Designing a minibinder for a Bacillota ASCH domain protein

The target is an ASCH domain-containing protein from Bacillota, possibly a single domain of it. Its site combines a leucine-rich patch of helix and strand with charged and polar neighbours.

Target sequence: MKCLTIMEPYATLIALGNKRIETRSWKTSFRGRIAIHASKNINKASKEDCLIAEYLTILQPDYIQLAKDKKTVYNFDFGKVVAYADLVDCVQMKVLTDEHAVLSNGLKVEGDELLFGNFEPGRYAWILENVEKVEAAGEVVKGRLGLWNLEV

Starting binder, 74 residues: DDDDDEEMEYLLIKLFQAAHSLRKRVRRRGDDNEEELAAIVALLWSLAKILSKMLRRRMSGRHKRRRRRSRDDD

The two are predicted to dock like this:
Amino acid sequence: MKCLTIMEPYATLIALGNKRIETRSWKTSFRGRIAIHASKNINKASKEDCLIAEYLTILQPDYIQLAKDKKTVYNFDFGKVVAYADLVDCVQMKVLTDEHAVLSNGLKVEGDELLFGNFEPGRYAWILENVEKVEAAGEVVKGRLGLWNLEV
Amino acid sequence: DDDDDEEMEYLLIKLFQAAHSLRKRVRRRGDDNEEELAAIVALLWSLAKILSKMLRRRMSGRHKRRRRRSRDDD
């Protein structure tokens, strides 16, 4: 099965159905079912995104929590497959304003979806449908760059 | 300043916890107080958005980083 490794919180946002468009600097001709694999690591920029109001609304209380010492806990399924989805299209981003992005197929992206990805012109929108969340955490799987083959 | 940012982060998360909890109670009740409680939730939500923006400006201003972040591993 094809697999895409995505940093948290964005992998979880896909699994929950809130993020329907993955954004990348590269395209693929592949269409079909893919596994969504959460990266083992989270960087400072992604931690900052978790504190954006629209992210916190979704991620509290299950994924963003407070420890006893008032420190933020990033309670994600790091290194695990978190969802399956259908990759139905891969189209280029053409226009970006403060309110929306326009894709090469004429699709207009607006609202929270803009906050969940990087829609700079020239990048690629990977359109996902039929998301199935993994309810029971599996084992940690080593991620790879690109669209890679997960052995099942 | 890092201590101040951590305290603002804590307050932000506590505010979202309160708003989330109250919103769940409003959805369940459907009673005479529904409109008033919904207005309070909307107010808490608006305050949380303001606080979130203030925190991001403080973090961004200290690092002087203004480009859009990549949200994937290219």

All complexes here are computer models, and the binding outcomes are predicted from them, not measured. Each variant mutates the running best, initially the starting binder, and only improvements carry forward.

1. Is predicted binding worse or better with Arg56Val + Ser70Arg? Binder Arg56, in helix 2, rests on target Ile52, while Ser70, in helix 3, grazes target Arg123. Result: Better, and both mutations carry forward. Val56 touches target Leu51 and Ile52, binder Met59 also reaches Leu51, and Arg70 makes only glancing contacts. Compact hydrophobic packing may explain the gain, though neither mutation is tested alone.

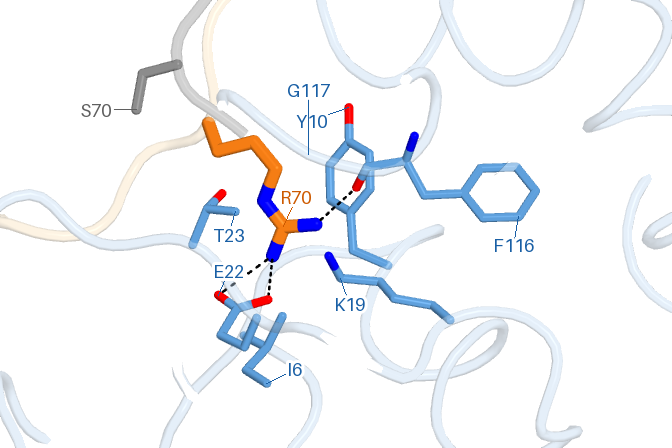
Ser70Arg near target Tyr10, Phe116 and Gly117, with the old side chain gray, the new one orange and target residues blue. Each close-up shows one of several predicted models, with close polar atoms joined by dashes; only those that persist from model to model count as bonds in the text.

2. Would I regret ordering Trp45Phe? Binder Trp45, in helix 2, only brushes target Thr57. Result: No, predicted binding improves, and Phe45 is kept. It has no stable target contact, but binder His20 now meets target Thr57, and binder Lys49 regains a salt bridge to target Glu54. The smaller ring may let these residues settle closer.

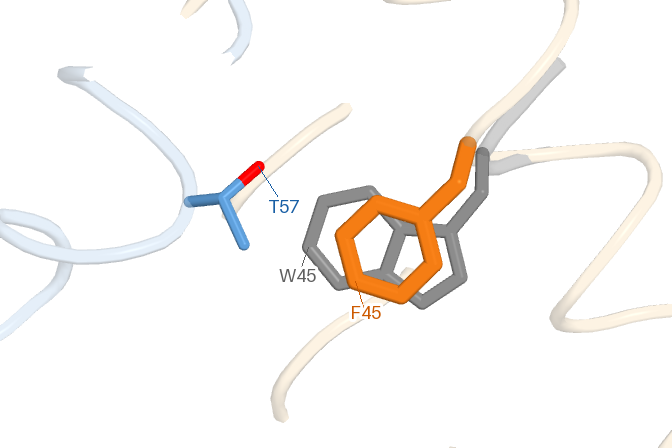
Trp45Phe beside target Thr57.

3. Should Val56Trp bind worse than the running best? Binder Val56 lies against target Leu51 and Ile52. Result: Yes, it is predicted to be worse. Trp56 retains only Ile52, the binder shifts, and its Met59 also loses target Leu51. The indole is probably too bulky here.

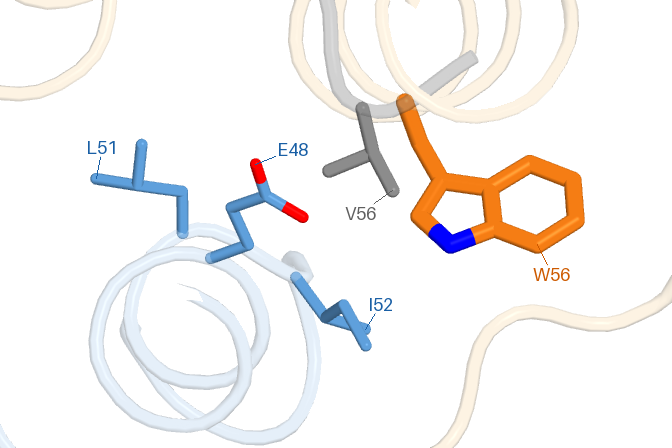
Val56Trp beside target Glu48, Leu51 and Ile52.

4. Could you say whether Glu9Leu favours binding? Binder Glu9, in helix 1, leans on target Leu51 and hydrogen-bonds to target Thr72. Result: No, the prediction is strongly unfavourable. The binder cannot be placed reliably, so its new contacts are unknown. Leucine's side chain cannot form the hydrogen bond, a likely cause.

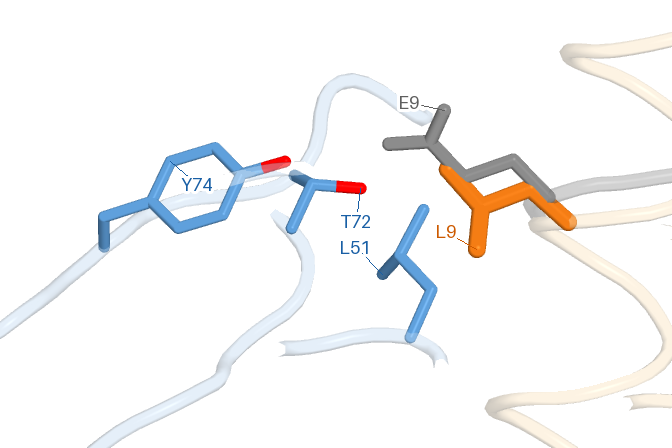
Glu9Leu with target Leu51, Thr72 and Tyr74.

5. Is binding worse or better with Lys49Met + Arg71Lys? Binder Lys49, in helix 2, touches target Ala53 and pairs with Glu54; binder Arg71, in helix 3, contacts target Leu145. Result: Predicted to be worse. Met49 keeps Ala53 without the salt bridge, and Lys71 disengages. The binder moves, separating its His20 from target Thr57 and its Val56 from target Leu51. Either mutation could be responsible.

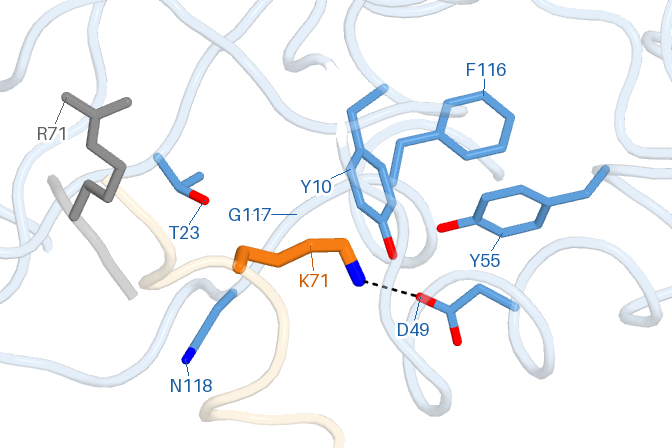
Arg71Lys near target Asp49, Tyr55 and Phe116, with the old binder overlaid on the new pose.

6. Is Ile13Phe + Arg66Tyr something I'd regret ordering? Binder Ile13, in helix 1, nestles among target Leu51, Ile64, Leu66 and Thr72; binder Arg66, in helix 3, skims target Ala45. Result: Probably; predicted binding is far worse. Phe13 adds target Leu56 and a backbone hydrogen bond to target Gln60, while Tyr66 has no lasting contact. The binder shifts and gains contacts elsewhere, but its Glu9 loses the bond to Thr72, perhaps through crowding by the ring.

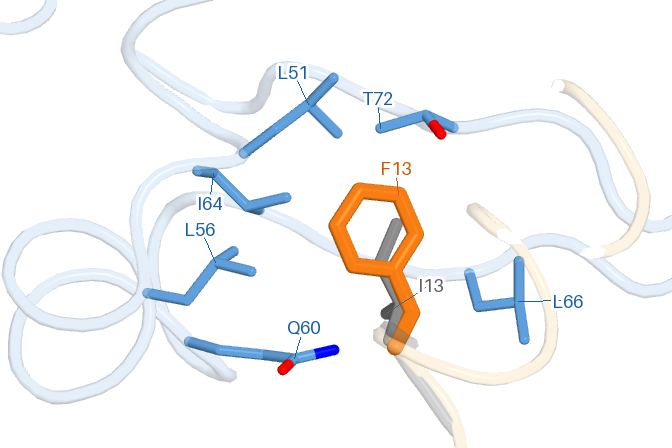
Ile13Phe among target Leu51, Leu56, Gln60, Ile64, Leu66 and Thr72.

7. Should His63Arg bind worse than the running best? Binder His63 sits in a loop, without a steady target partner. Result: No, the prediction is about the same. Arg63 forms a salt bridge to target Glu48, whose benefit may be offset by the cost of desolvating and ordering it.

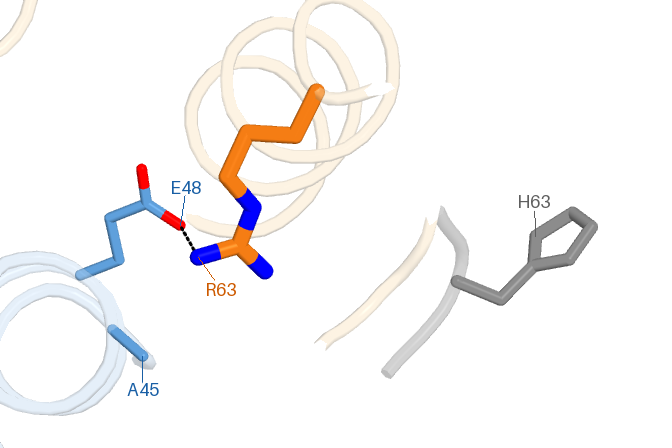
His63Arg near target Ala45 and Glu48, with the old binder overlaid on the new pose.

8. Is Glu9Ile + Arg67Tyr + Arg68Val favourable? Binder Glu9 engages target Leu51 and Thr72; in binder helix 3, Arg67 grazes target Asn118 and Arg68 target Ser46. Result: No, it is predicted to be unfavourable. Ile9 keeps Leu51 but lacks the hydrogen bond, and Tyr67 and Val68 touch only lightly. The pose changes, taking binder Ile13 off target Leu51. The missing bond is again a suspect, although the other mutations may contribute.

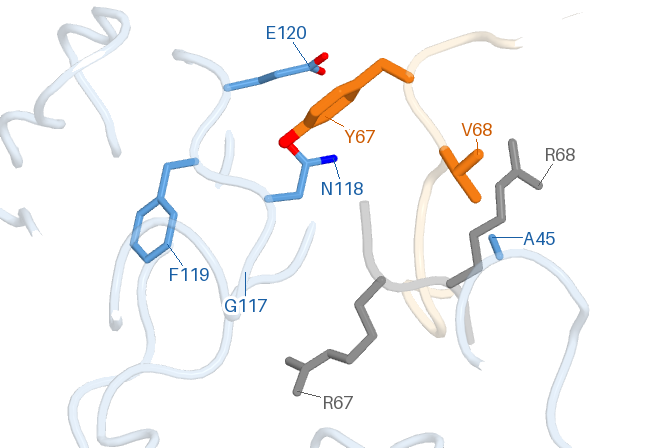
Arg67Tyr + Arg68Val near target Asn118 and Glu120, with the old binder overlaid on the new pose.

9. Is predicted binding worse or better with Ile13Val + Phe16Met + His20Leu? Along binder helix 1, Ile13 contacts target Leu51, Ile64, Leu66 and Thr72; Phe16 covers target Ala53, Leu56 and Thr57; His20 touches target Thr57 and Gln60, hydrogen-bonding to the former's backbone. Result: Better, and all three carry forward. Val13 keeps Leu66 and makes a backbone hydrogen bond to Gln60, Met16 trades Thr57 for Gln60, and Leu20 rests on Thr57. Smaller or more flexible side chains may together seat the helix better.

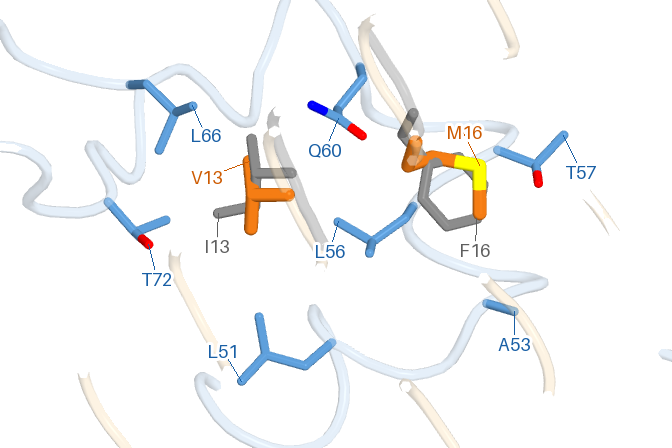
Ile13Val + Phe16Met among target Ala53, Leu56, Thr57, Gln60 and Leu66.

10. Would I regret ordering Glu6Gln + Glu9Val + Val13Thr? In binder helix 1, Glu6 forms a salt bridge with target Lys71, Glu9 engages target Leu51 and Thr72, and Val13 meets target Gln60 and Leu66. Result: Probably; predicted binding falls sharply. No trustworthy pose emerges. Losing polarity at position 9 fits earlier results, but the lost charge at 6 or added hydroxyl at 13 could also matter.

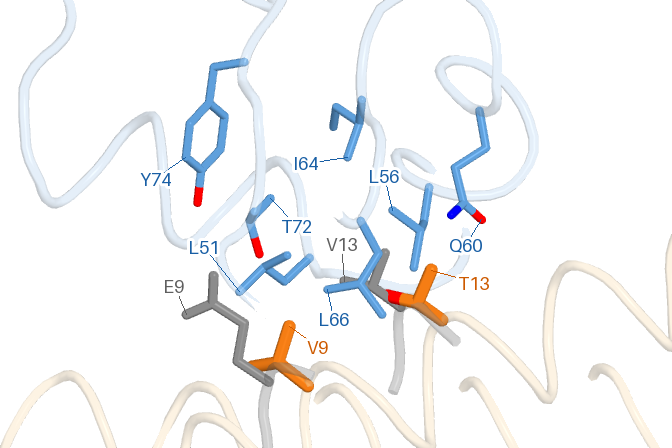
Glu9Val + Val13Thr with target Leu51, Gln60, Leu66 and Thr72.

11. Should His63Arg + Lys64Gly + Arg69Leu bind worse than the running best? Binder His63 now brushes target Lys44 and Glu48; binder Lys64, in the loop, and Arg69, in helix 3, lack stable partners. Result: No, it is predicted to bind similarly. Arg63 skims target Ala45 and Glu48, while Gly64 and Leu69 stay unengaged, probably explaining why little changes.

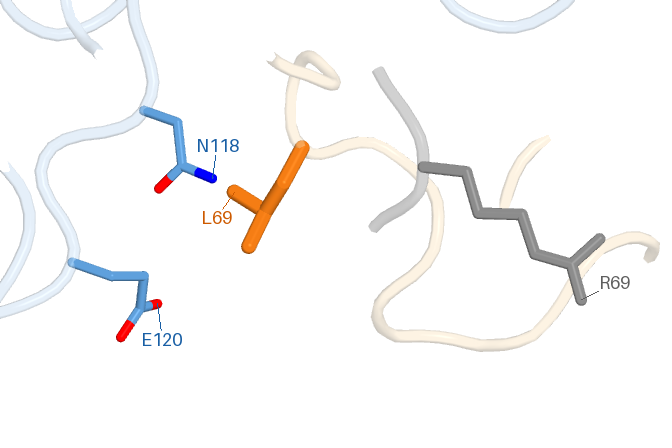
Arg69Leu near target Asn118 and Glu120, with the old binder overlaid on the new pose.

12. Could you say whether Lys49His + Met59Leu + His63Arg favours binding? Binder Lys49 contacts target Ala53 and Glu54; Met59, in binder helix 2, lies on target Glu48 and Leu51; binder His63 grazes target Lys44 and Glu48. Result: Yes, the prediction is favourable, and all three are kept. His49 retains only Ala53, Leu59 only Glu48, and Arg63 forms a salt bridge with Glu48. The bridge to Glu54 thus seems dispensable. His63Arg alone is neutral in variant 7, so the contacts do not readily explain the gain.

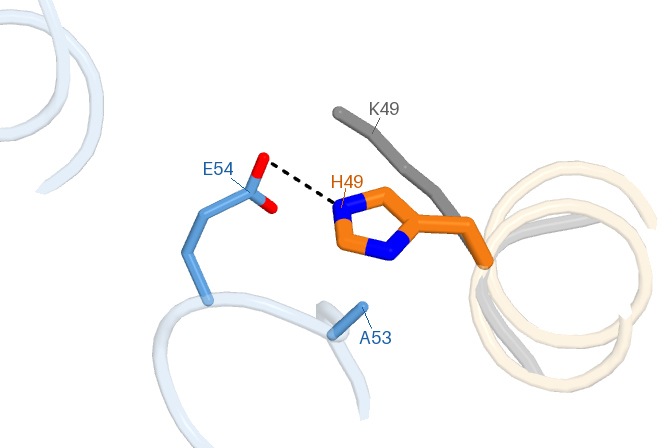
Lys49His beside target Ala53 and Glu54.

13. Is binding worse or better with Asp73Pro? Asp73, in the binder's tail, hydrogen-bonds to target Ser25 and touches target Trp26. Result: Neither; predicted binding is essentially unchanged. Pro73 loses both contacts, suggesting that they contribute little.

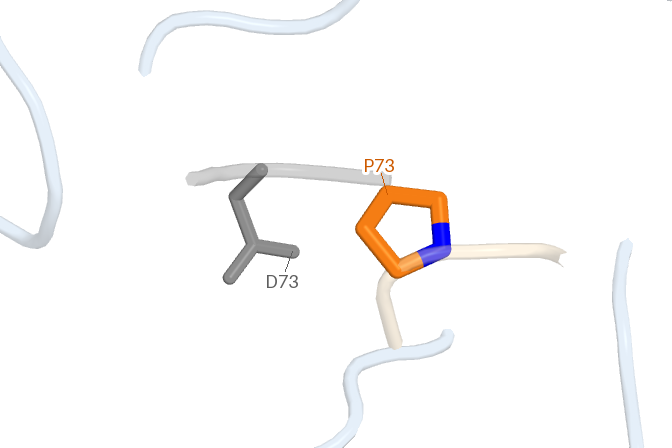
Asp73Pro, with the old binder overlaid on the new pose and no target residue near enough to draw.

14. Is Ser60Ala something I'd regret ordering? Binder Ser60, in helix 2, just reaches target Glu48. Result: Not really; predicted binding stays about level. Ala60 makes the same faint contact, so the hydroxyl appears unnecessary.

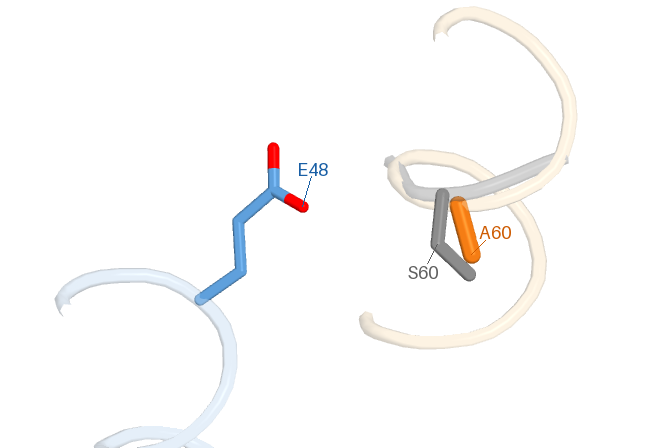
Ser60Ala beside target Glu48.

15. Should Glu9Gln + Arg65His + Asp72Ser bind worse than the running best? Binder Glu9 engages target Leu51 and Thr72; Arg65, in binder helix 3, brushes target Leu96 and Asp98; Asp72, in the binder's tail, pairs with target Arg123. Result: No, the prediction is about the same. Gln9 keeps both contacts and adds a hydrogen bond to target Tyr74. His65 disengages and Ser72 loses the salt bridge, which binder Asp73 takes over as the pose shifts. Position 9 seems to need hydrogen bonding more than charge.

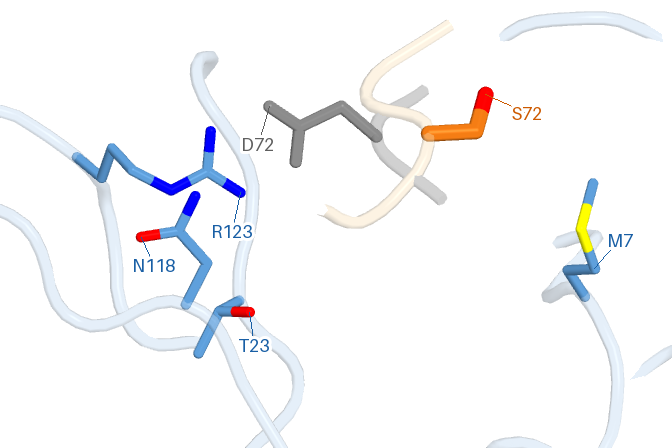
Asp72Ser near target Met7, Thr23, Asn118 and Arg123.

16. Is Arg63Ala + Arg70Ser + Asp72Glu favourable? Binder Arg63 and Asp72 form salt bridges with target Glu48 and Arg123 respectively, and binder Arg70 grazes target Asn43. Result: Predicted to be neutral. Ala63 and Ser70 have no lasting contacts, Glu72 only skims target Asn118 and Arg123, and binder Leu20 loses a contact with target Gln60. Both bridges are probably minor contributors.

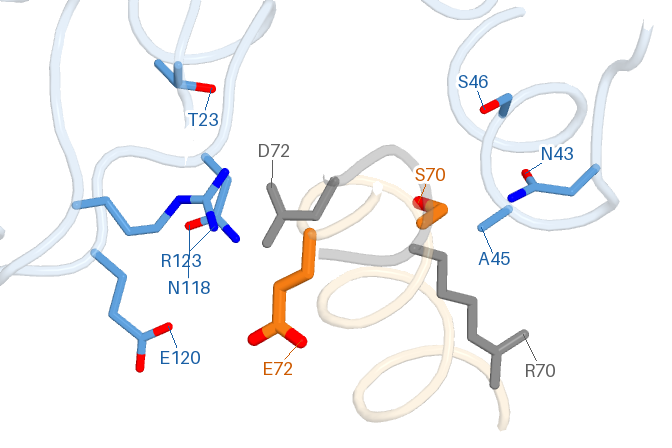
Arg70Ser + Asp72Glu near target Asn43, Asn118 and Arg123.

The overall best is variant 12, predicted to bind far better than the start, with a confidently modelled interface. It carries Ile13Val + Phe16Met + His20Leu + Trp45Phe + Lys49His + Arg56Val + Met59Leu + His63Arg + Ser70Arg.

Final binder: DDDDDEEMEYLLVKLMQAALSLRKRVRRRGDDNEEELAAIVALLFSLAHILSKMLVRRLSGRRKRRRRRRRDDD

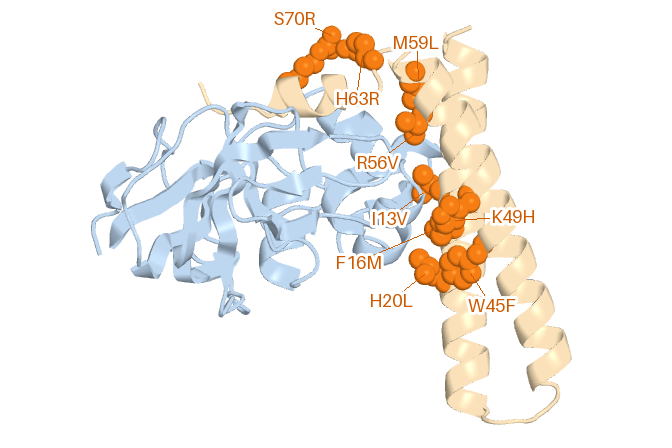
The final complex, with the target pale blue, the binder pale orange and side chains that differ from the start as orange spheres.

What does this target want from a binder? The predictions favour a largely hydrophobic helix 1 face, with binder Tyr10, Leu12, Val13, Met16 and Leu20 covering target Leu51, Ala53, Leu56, Thr57, Gln60 and Leu66. At binder position 9 they favour glutamate or glutamine, which can rest on target Leu51 while hydrogen-bonding to target Thr72.

On binder helix 2, they prefer compact valine at 56 and phenylalanine over tryptophan at 45. Binder Ser52 hydrogen-bonds to the target backbone at Leu51 and Ala53, though no variant tests it. Salt bridges from binder positions 49, 63 and 72 appear optional. The predictions argue against aliphatic residues at 9, tryptophan at 56 and, less certainly, an aromatic ring at 13.